# Nanobody design against an Arcobacteraceae response regulatory domain-containing protein

Target sequence: MLDKIKSELKKLDILIVEDGKDIINIMDRTFKMVVNNIALANDGVEALEHYKNKKPDLILTDLRMPHMDGVEFVKKLREEDLNTPIIVITAYEEDLEEEDRKLVNAIFSKPINFIALINKIDELI

Starting nanobody, numbered sequentially rather than by an antibody scheme: DVQLVESGGGLVQPGGSLRLSCAASGDISSFNAMGWYRQAPGKQRELVATIYRLGLTYYADSVKGRFTISRDNAKNTVYLQMNSLRPEDTAVYYCNARKTDWGGPLTDYWGQGTLVTVSS

A model of the two together, with the target as the first chain:
Amino acid sequence: MLDKIKSELKKLDILIVEDGKDIINIMDRTFKMVVNNIALANDGVEALEHYKNKKPDLILTDLRMPHMDGVEFVKKLREEDLNTPIIVITAYEEDLEEEDRKLVNAIFSKPINFIALINKIDELI
Amino acid sequence: DVQLVESGGGLVQPGGSLRLSCAASGDISSFNAMGWYRQAPGKQRELVATIYRLGLTYYADSVKGRFTISRDNAKNTVYLQMNSLRPEDTAVYYCNARKTDWGGPLTDYWGQGTLVTVSS
Repeated sequence: MLDKIKSELKKLDILIVEDGKDIINIMDRTFKMVVNNIALANDGVEALEHYKNKKPDLILTDLRMPHMDGVEFVKKLREEDLNTPIIVITAYEEDLEEEDRKLVNAIFSKPINFIALINKIDELI
Repeated sequence: DVQLVESGGGLVQPGGSLRLSCAASGDISSFNAMGWYRQAPGKQRELVATIYRLGLTYYADSVKGRFTISRDNAKNTVYLQMNSLRPEDTAVYYCNARKTDWGGPLTDYWGQGTLVTVSS
């Protein structure tokens, strides 16, 4: 099962949006061994720039970030793209209003359970 | 590698103005974001202003309406115009540039800092 999931993940170009330097570096190191390519952003403005440069296969985003936060980022993205899977990873699930939850495909709490996250990713791709 | 050199700091009276410059050794249009941070003695470094590649700007609440960030891509320089200066603006001001691309790391570049002192 995990070896099959690793084969599917190796085809993915993922965008990781997280303002915490330690957390984003851990995510980068973890997924770098498993996926095809990664772009990293510290806020929603950087995330949108990466998206416009190259459309990712999957987006992993926090909600609380400086400048453009994750809620605003998701709303702006969904103005142009209804299909790219978005997984929210946050310690503050309450920041995502009920109406906005339908814009994302999954919500995970911090601290990150990478096995559960990988299984969800496999389900969504 | 990228070098950032700040200039324009100095001593100024409350209510005065200064313009900080940050000259980059490389093409600044390649950075995702550039900005200014400041650190007062005994305090944590704090964000002051950011300018993104596409022209969006952000300001800390403490400086909104008084400070303006801008850039000149031809001169590879980012500016911070500081008006209506207050004693609490006294700090070392650092230029920052952030670069990330697909497949690459998220890299921060920092200048050496320039001192701004606001005192009567």

Every structure and binding outcome described here was predicted by computation, not measured.

## 1. Tyr52 and Thr100

This variant put histidine in place of the nanobody's Tyr52 and leucine in place of Thr100. Tyr52, in CDR2, had hydrogen-bonded to target Asp43 and His67, packing against both and against Val45 and Glu46. Thr100, in CDR3, had hydrogen-bonded to the backbone of target Leu40 and rested on His50.

Next to the starting design, the variant was predicted to bind far worse. No reliable complex emerged. Both mutations removed a hydroxyl from a hydrogen-bonding position, so either could have been responsible.

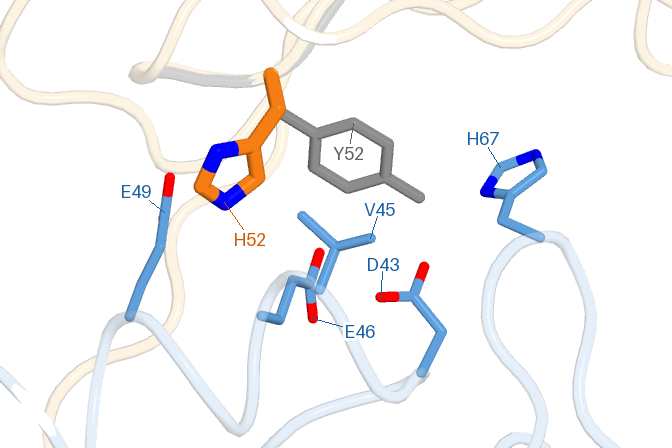
Histidine in place of Tyr52, overlaid on the earlier pose, with the old side chain gray, the new one orange, and target residues including Asp43 and His67 blue. Throughout, dashed lines are the polar contacts of just the one model drawn; the discussion ignores those that don't recur across predictions.

## 2. Tyr58 and Thr100

Phenylalanine went in place of CDR2's Tyr58, which had leaned on target His67, and proline in place of Thr100, the partner of target Leu40.

Compared with the starting design, predicted binding was judged far worse, with no dependable pose. Phenylalanine preserves the aromatic ring, whereas proline lacks a hydroxyl and constrains the backbone, making it the likelier, though unproven, cause.

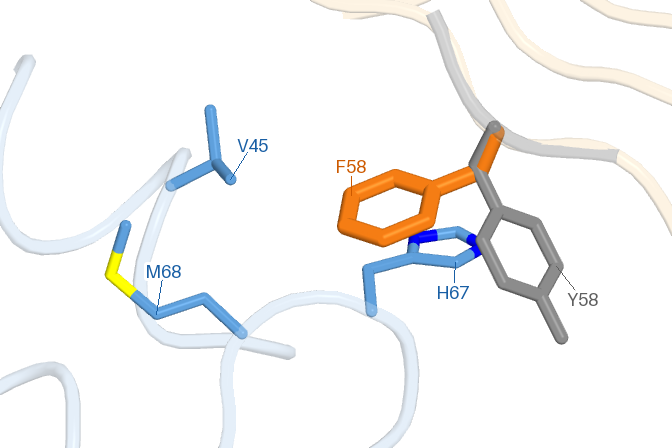
Phenylalanine in place of Tyr58, overlaid on the earlier pose near target Val45, His67 and Met68.

## 3. Thr100 and Asp101

The nanobody received isoleucine in place of Thr100 and glutamate in place of Asp101. Beside Thr100's bond to target Leu40, Asp101 had only grazed target Ile38 and His50.

In the model, this form performed far worse than the starting design and could not be placed with confidence. Isoleucine branches like threonine but has no hydroxyl, which may have mattered, as may the longer acid next door.

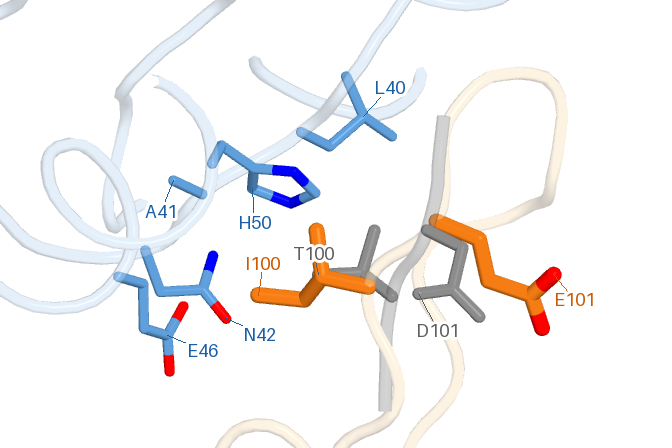
Isoleucine in place of Thr100 and glutamate in place of Asp101, near target Leu40, Glu46 and His50.

## 4. Tyr52 and Trp102

Histidine in place of Tyr52, the partner of target Asp43 and His67, was paired with tyrosine in place of Trp102. That CDR3 tryptophan had spread across target Asp13, Ile14, Asn37, Ile38, Ala39, Lys54 and Pro56.

Bearing these mutations, the nanobody was expected to bind far less strongly. Its pose was uncertain. Shrinking two well-connected aromatic residues at once probably removed too much contact.

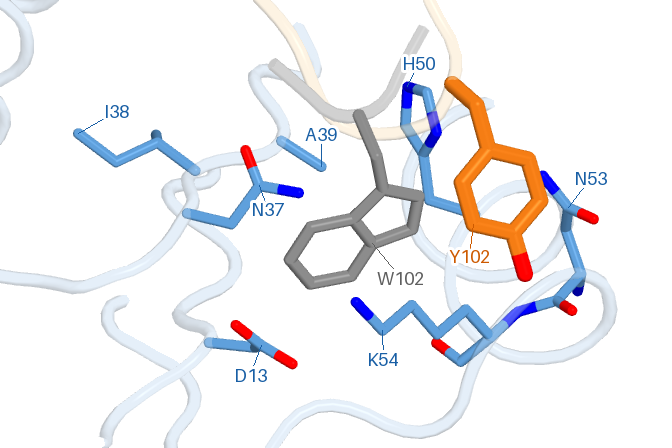
Tyrosine in place of Trp102, overlaid on the earlier pose near target Asn37, Ile38, Ala39 and Lys54.

## 5. Thr100 and Asp101

This variant had aspartate in place of Thr100, which had bonded to target Leu40, and serine in place of the lightly engaged Asp101.

Next to the starting design, it was predicted to bind far worse, and no trustworthy complex formed. Aspartate cannot normally donate a hydrogen bond and might be repelled by target Glu46, although the serine's effect was not separated out.

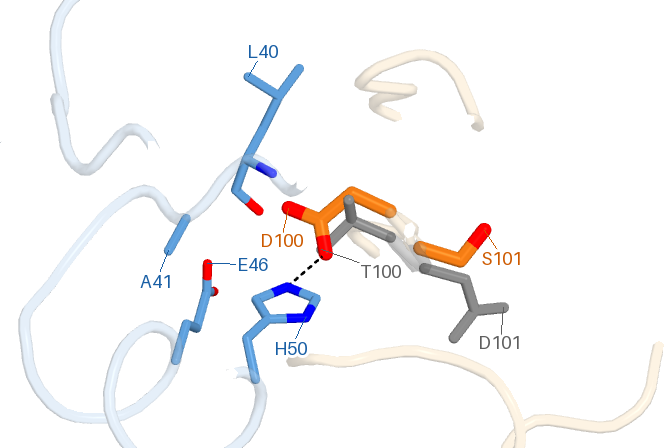
Aspartate in place of Thr100 and serine in place of Asp101, near target Leu40, Glu46 and His50.

## 6. Gly103

The sole mutation was serine in place of Gly103 in CDR3. The glycine's backbone had hydrogen-bonded to target Asn37 and to the backbone of Ile38.

The variant's computed binding was judged far worse than the starting design's, with no convincing pose. Lying so close to the target strand probably required glycine's small size or unusual backbone freedom.

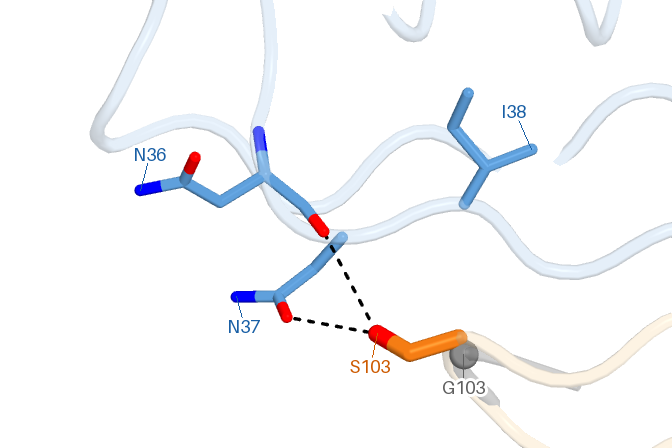
Serine in place of Gly103, beside target Asn36, Asn37 and Ile38.

## 7. Asp101 and Trp102

Asparagine went in place of Asp101, which had brushed target Ile38 and His50, and tyrosine in place of Trp102, which had covered the patch around target Ala39.

This form was predicted to perform far worse than the starting design, and its placement was unreliable. The smaller ring was a plausible cause, but the lost charge could also have unsettled the loop.

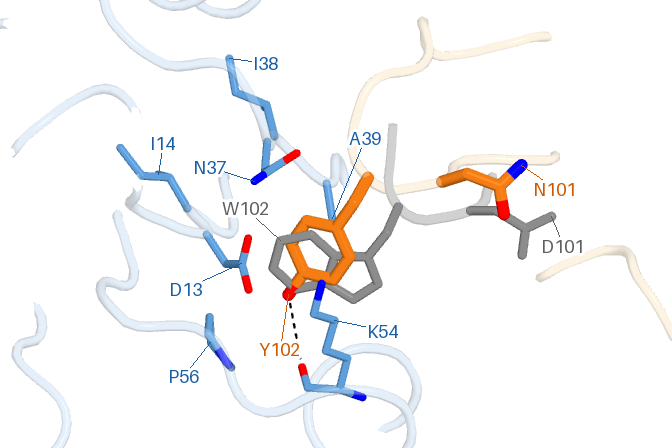
Tyrosine in place of Trp102 and asparagine in place of Asp101, near target Asp13, Ala39 and Lys54.

## 8. Thr100

The nanobody took serine in place of Thr100, which had bonded to target Leu40 and packed against His50.

Bearing this mutation, it was predicted to bind more strongly and became the best design so far. Ser100 kept the Leu40 bond and gained a backbone hydrogen bond with target His50, while the nanobody's Asn32 settled against target Glu46. Dropping the methyl group while keeping the hydroxyl may have let the loop seat better.

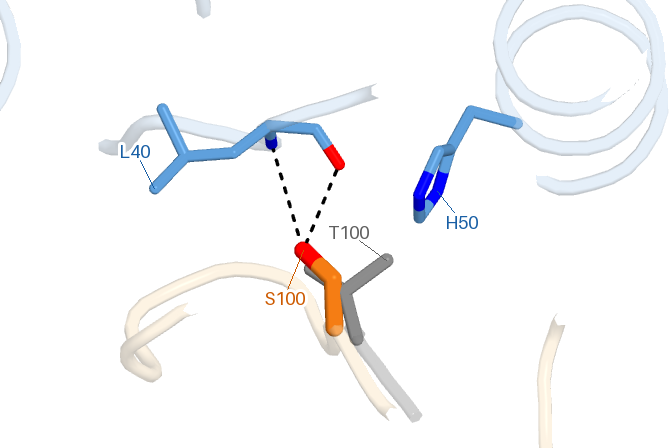
Serine in place of Thr100, with target Leu40 and His50.

## 9. Leu56 and Leu106

Threonine went in place of CDR2's Leu56, which had touched target Val45, and isoleucine in place of CDR3's Leu106, which had packed against target Leu40 and Asn42.

Next to the best design so far, the variant was predicted to bind better, and both mutations were kept. Thr56 still met Val45, while Ile106 held on to Leu40 and traded Asn42 for Ala41. That more nonpolar contact may have suited isoleucine, but neither mutation could be credited alone.

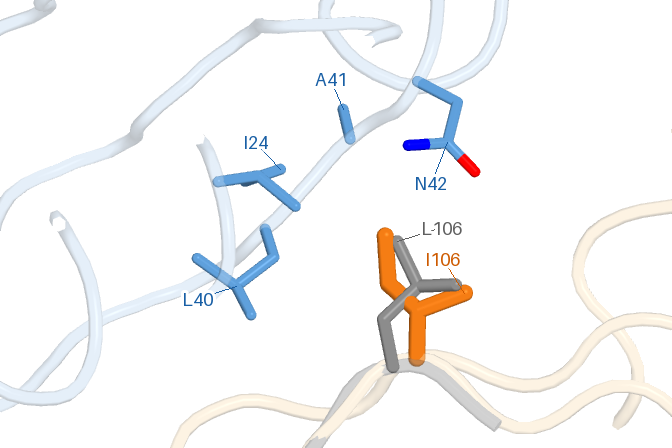
Isoleucine in place of Leu106, near target Leu40, Ala41 and Asn42.

## 10. Tyr52 and Arg53

This variant carried phenylalanine in place of both Tyr52 and Arg53. Tyr52 had hydrogen-bonded to target Asp43 and His67, while Arg53 had only skimmed target Glu49.

Against the best design so far, its modelled binding was judged far worse. Phe52 still packed against Asp43, Val45 and His67 but lost both hydrogen bonds and its contact with Glu46. New bonds from Phe53's backbone to Glu49 and from the nanobody's Thr50 to His67 did not compensate. The missing hydroxyl probably hurt, as might removing a positive charge near an acidic helix.

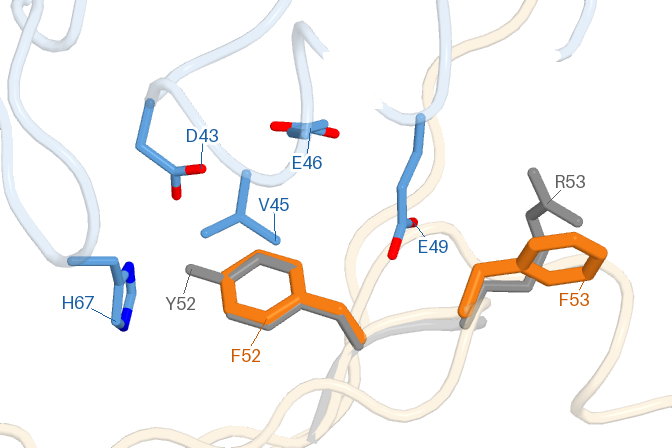
Phenylalanine in place of Tyr52 and Arg53, near target Asp43, Glu49 and His67.

## 11. Ala33 and Thr50

Serine went in place of CDR1's Ala33, which had just reached target Glu46, and isoleucine in place of CDR2's Thr50, which had rested on target His67.

This form was predicted to outperform the best design so far, and both mutations were carried forward. Ser33 remained marginal, Ile50 packed against His67, and the nanobody's Arg98 lost its salt bridge to target Asp43. Isoleucine may have covered the histidine ring better, but the contacts did not clearly explain the gain.

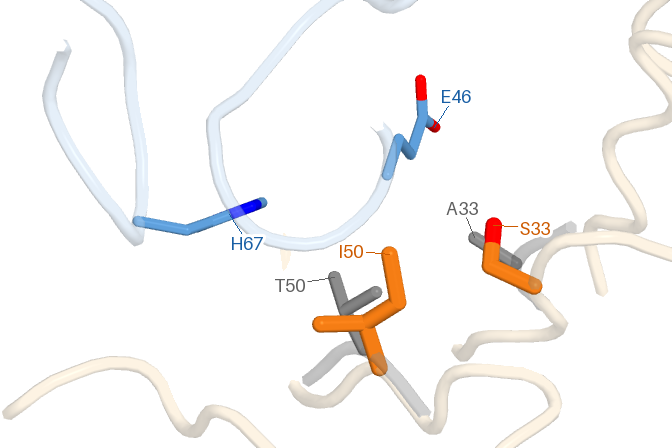
Isoleucine in place of Thr50 and serine in place of Ala33, with target Glu46 and His67.

## 12. Asn32 and Ser100

The nanobody received aspartate in place of CDR1's Asn32, by then only lightly touching target Glu49 and His50, and lysine in place of Ser100, which had bonded to target Leu40 and His50.

With these mutations, its predicted binding strength was about unchanged, and neither was kept. Lys100 retained the Leu40 bond, hydrogen-bonded to target Asn42 and formed a salt bridge with Glu46. However, Asp32 sat near that same glutamate, and both the His50 bond and Ile50's packing on target His67 disappeared. Gains and losses may have cancelled.

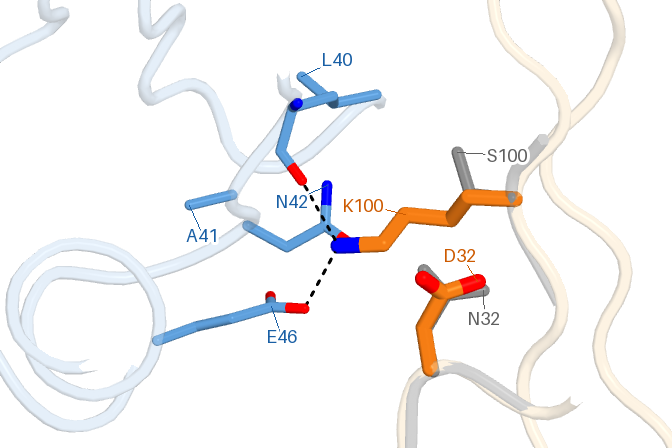
Lysine in place of Ser100 and aspartate in place of Asn32, with the earlier nanobody overlaid on the new pose, near target Leu40, Asn42 and Glu46.

## 13. Trp102

Tyrosine in place of Trp102 was tested alone. The tryptophan had spanned the target surface from Asp13 and Ile14 to Lys54 and Pro56.

Next to the best design so far, the variant was predicted to bind worse. Tyr102 kept target Asn37, Ile38, Ala39 and Lys54 but lost Asp13, Ile14 and Pro56, suggesting that a single ring was too small for this patch.

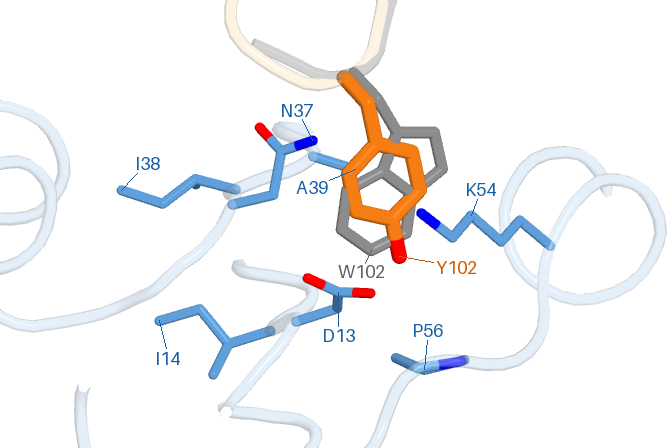
Tyrosine in place of Trp102, near target Asp13, Ile14, Ala39 and Pro56.

## 14. Ser100 and Trp102

Valine went in place of Ser100, the partner of target Leu40 and His50, and glutamine in place of the broadly packed Trp102.

Computed binding was judged worse than that of the best design so far. The pose shifted, bringing the nanobody's Ile106 against target Lys21 and Ile24. Val100 touched Leu40 without hydrogen bonding, and Gln102 only grazed target Asp28. Together, the mutations probably loosened CDR3's hold on the strand.

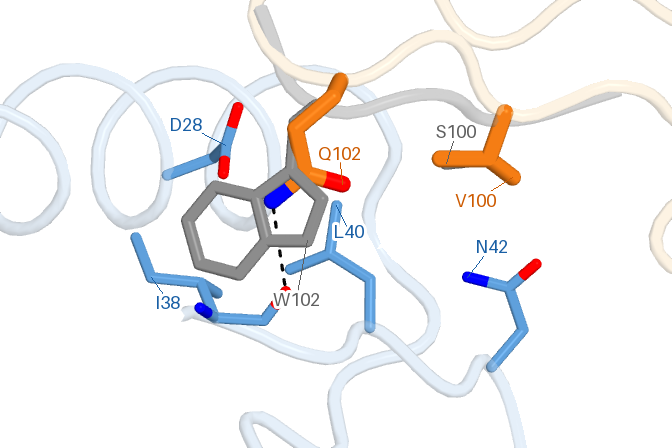
Glutamine in place of Trp102 and valine in place of Ser100, with the earlier nanobody overlaid on the new pose, near target Asp28, Ile38 and Leu40.

## 15. Thr56

This variant had isoleucine in place of Thr56, which had packed against target Val45.

In the prediction, it performed on a par with the best design so far and was not adopted. Ile56 still met Val45. The nanobody's Asn32 and Tyr52 gained contacts with target Glu49, and its Leu54 with target Leu48, to no evident benefit. Position 56 seemed tolerant of either side chain.

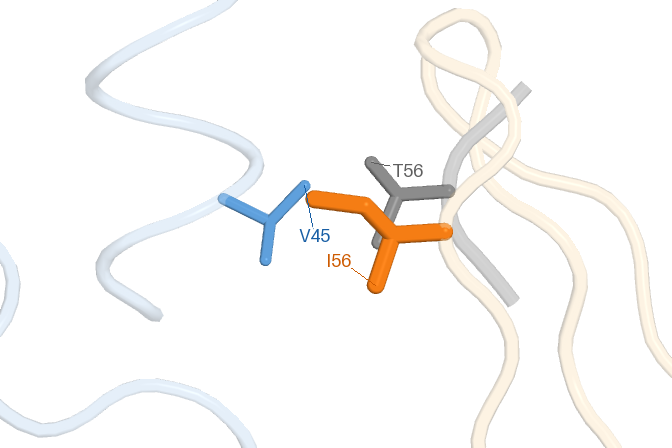
Isoleucine in place of Thr56, beside target Val45.

## The best design and what the target favored

The best design overall came from variant 11 and carried Ser33, Ile50, Thr56, Ser100 and Ile106. It was predicted to bind far better than the start, with a confidently modelled interface.

Final sequence: DVQLVESGGGLVQPGGSLRLSCAASGDISSFNSMGWYRQAPGKQRELVAIIYRLGTTYYADSVKGRFTISRDNAKNTVYLQMNSLRPEDTAVYYCNARKSDWGGPITDYWGQGTLVTVSS

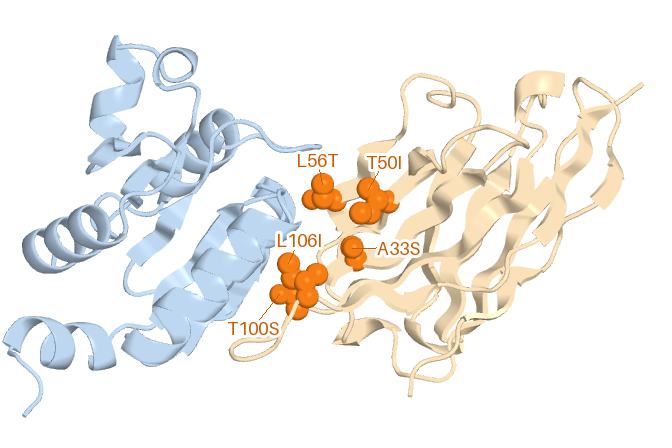
The final complex, with the target pale blue, the nanobody pale orange and the side chains that differ from the start as orange spheres.

The predictions favored a CDR3 fitted closely to the target strand around Ile38 and Leu40. That meant tryptophan's broad ring at nanobody position 102, glycine at 103 for backbone pairing, and a hydrogen-bond donor at 100. Serine there improved on threonine, and lysine was tolerated alongside Asp32. Ile106 supplied nonpolar contact with target Leu40, while Arg98 paired with target Glu46 and Asn42.

In CDR2, the models favored keeping tyrosine at 52, bonded to target Asp43 and His67. Ile50, Tyr58 and framework Leu47 packed around that histidine, Leu54 met target Glu49, and position 56 accepted threonine or isoleucine against target Val45.

The predictions argued most directly against a side chain at 103 or a smaller residue at 102. On the weaker evidence of paired mutations, they also disfavored replacing Tyr52 or putting a nonpolar or acidic residue at 100.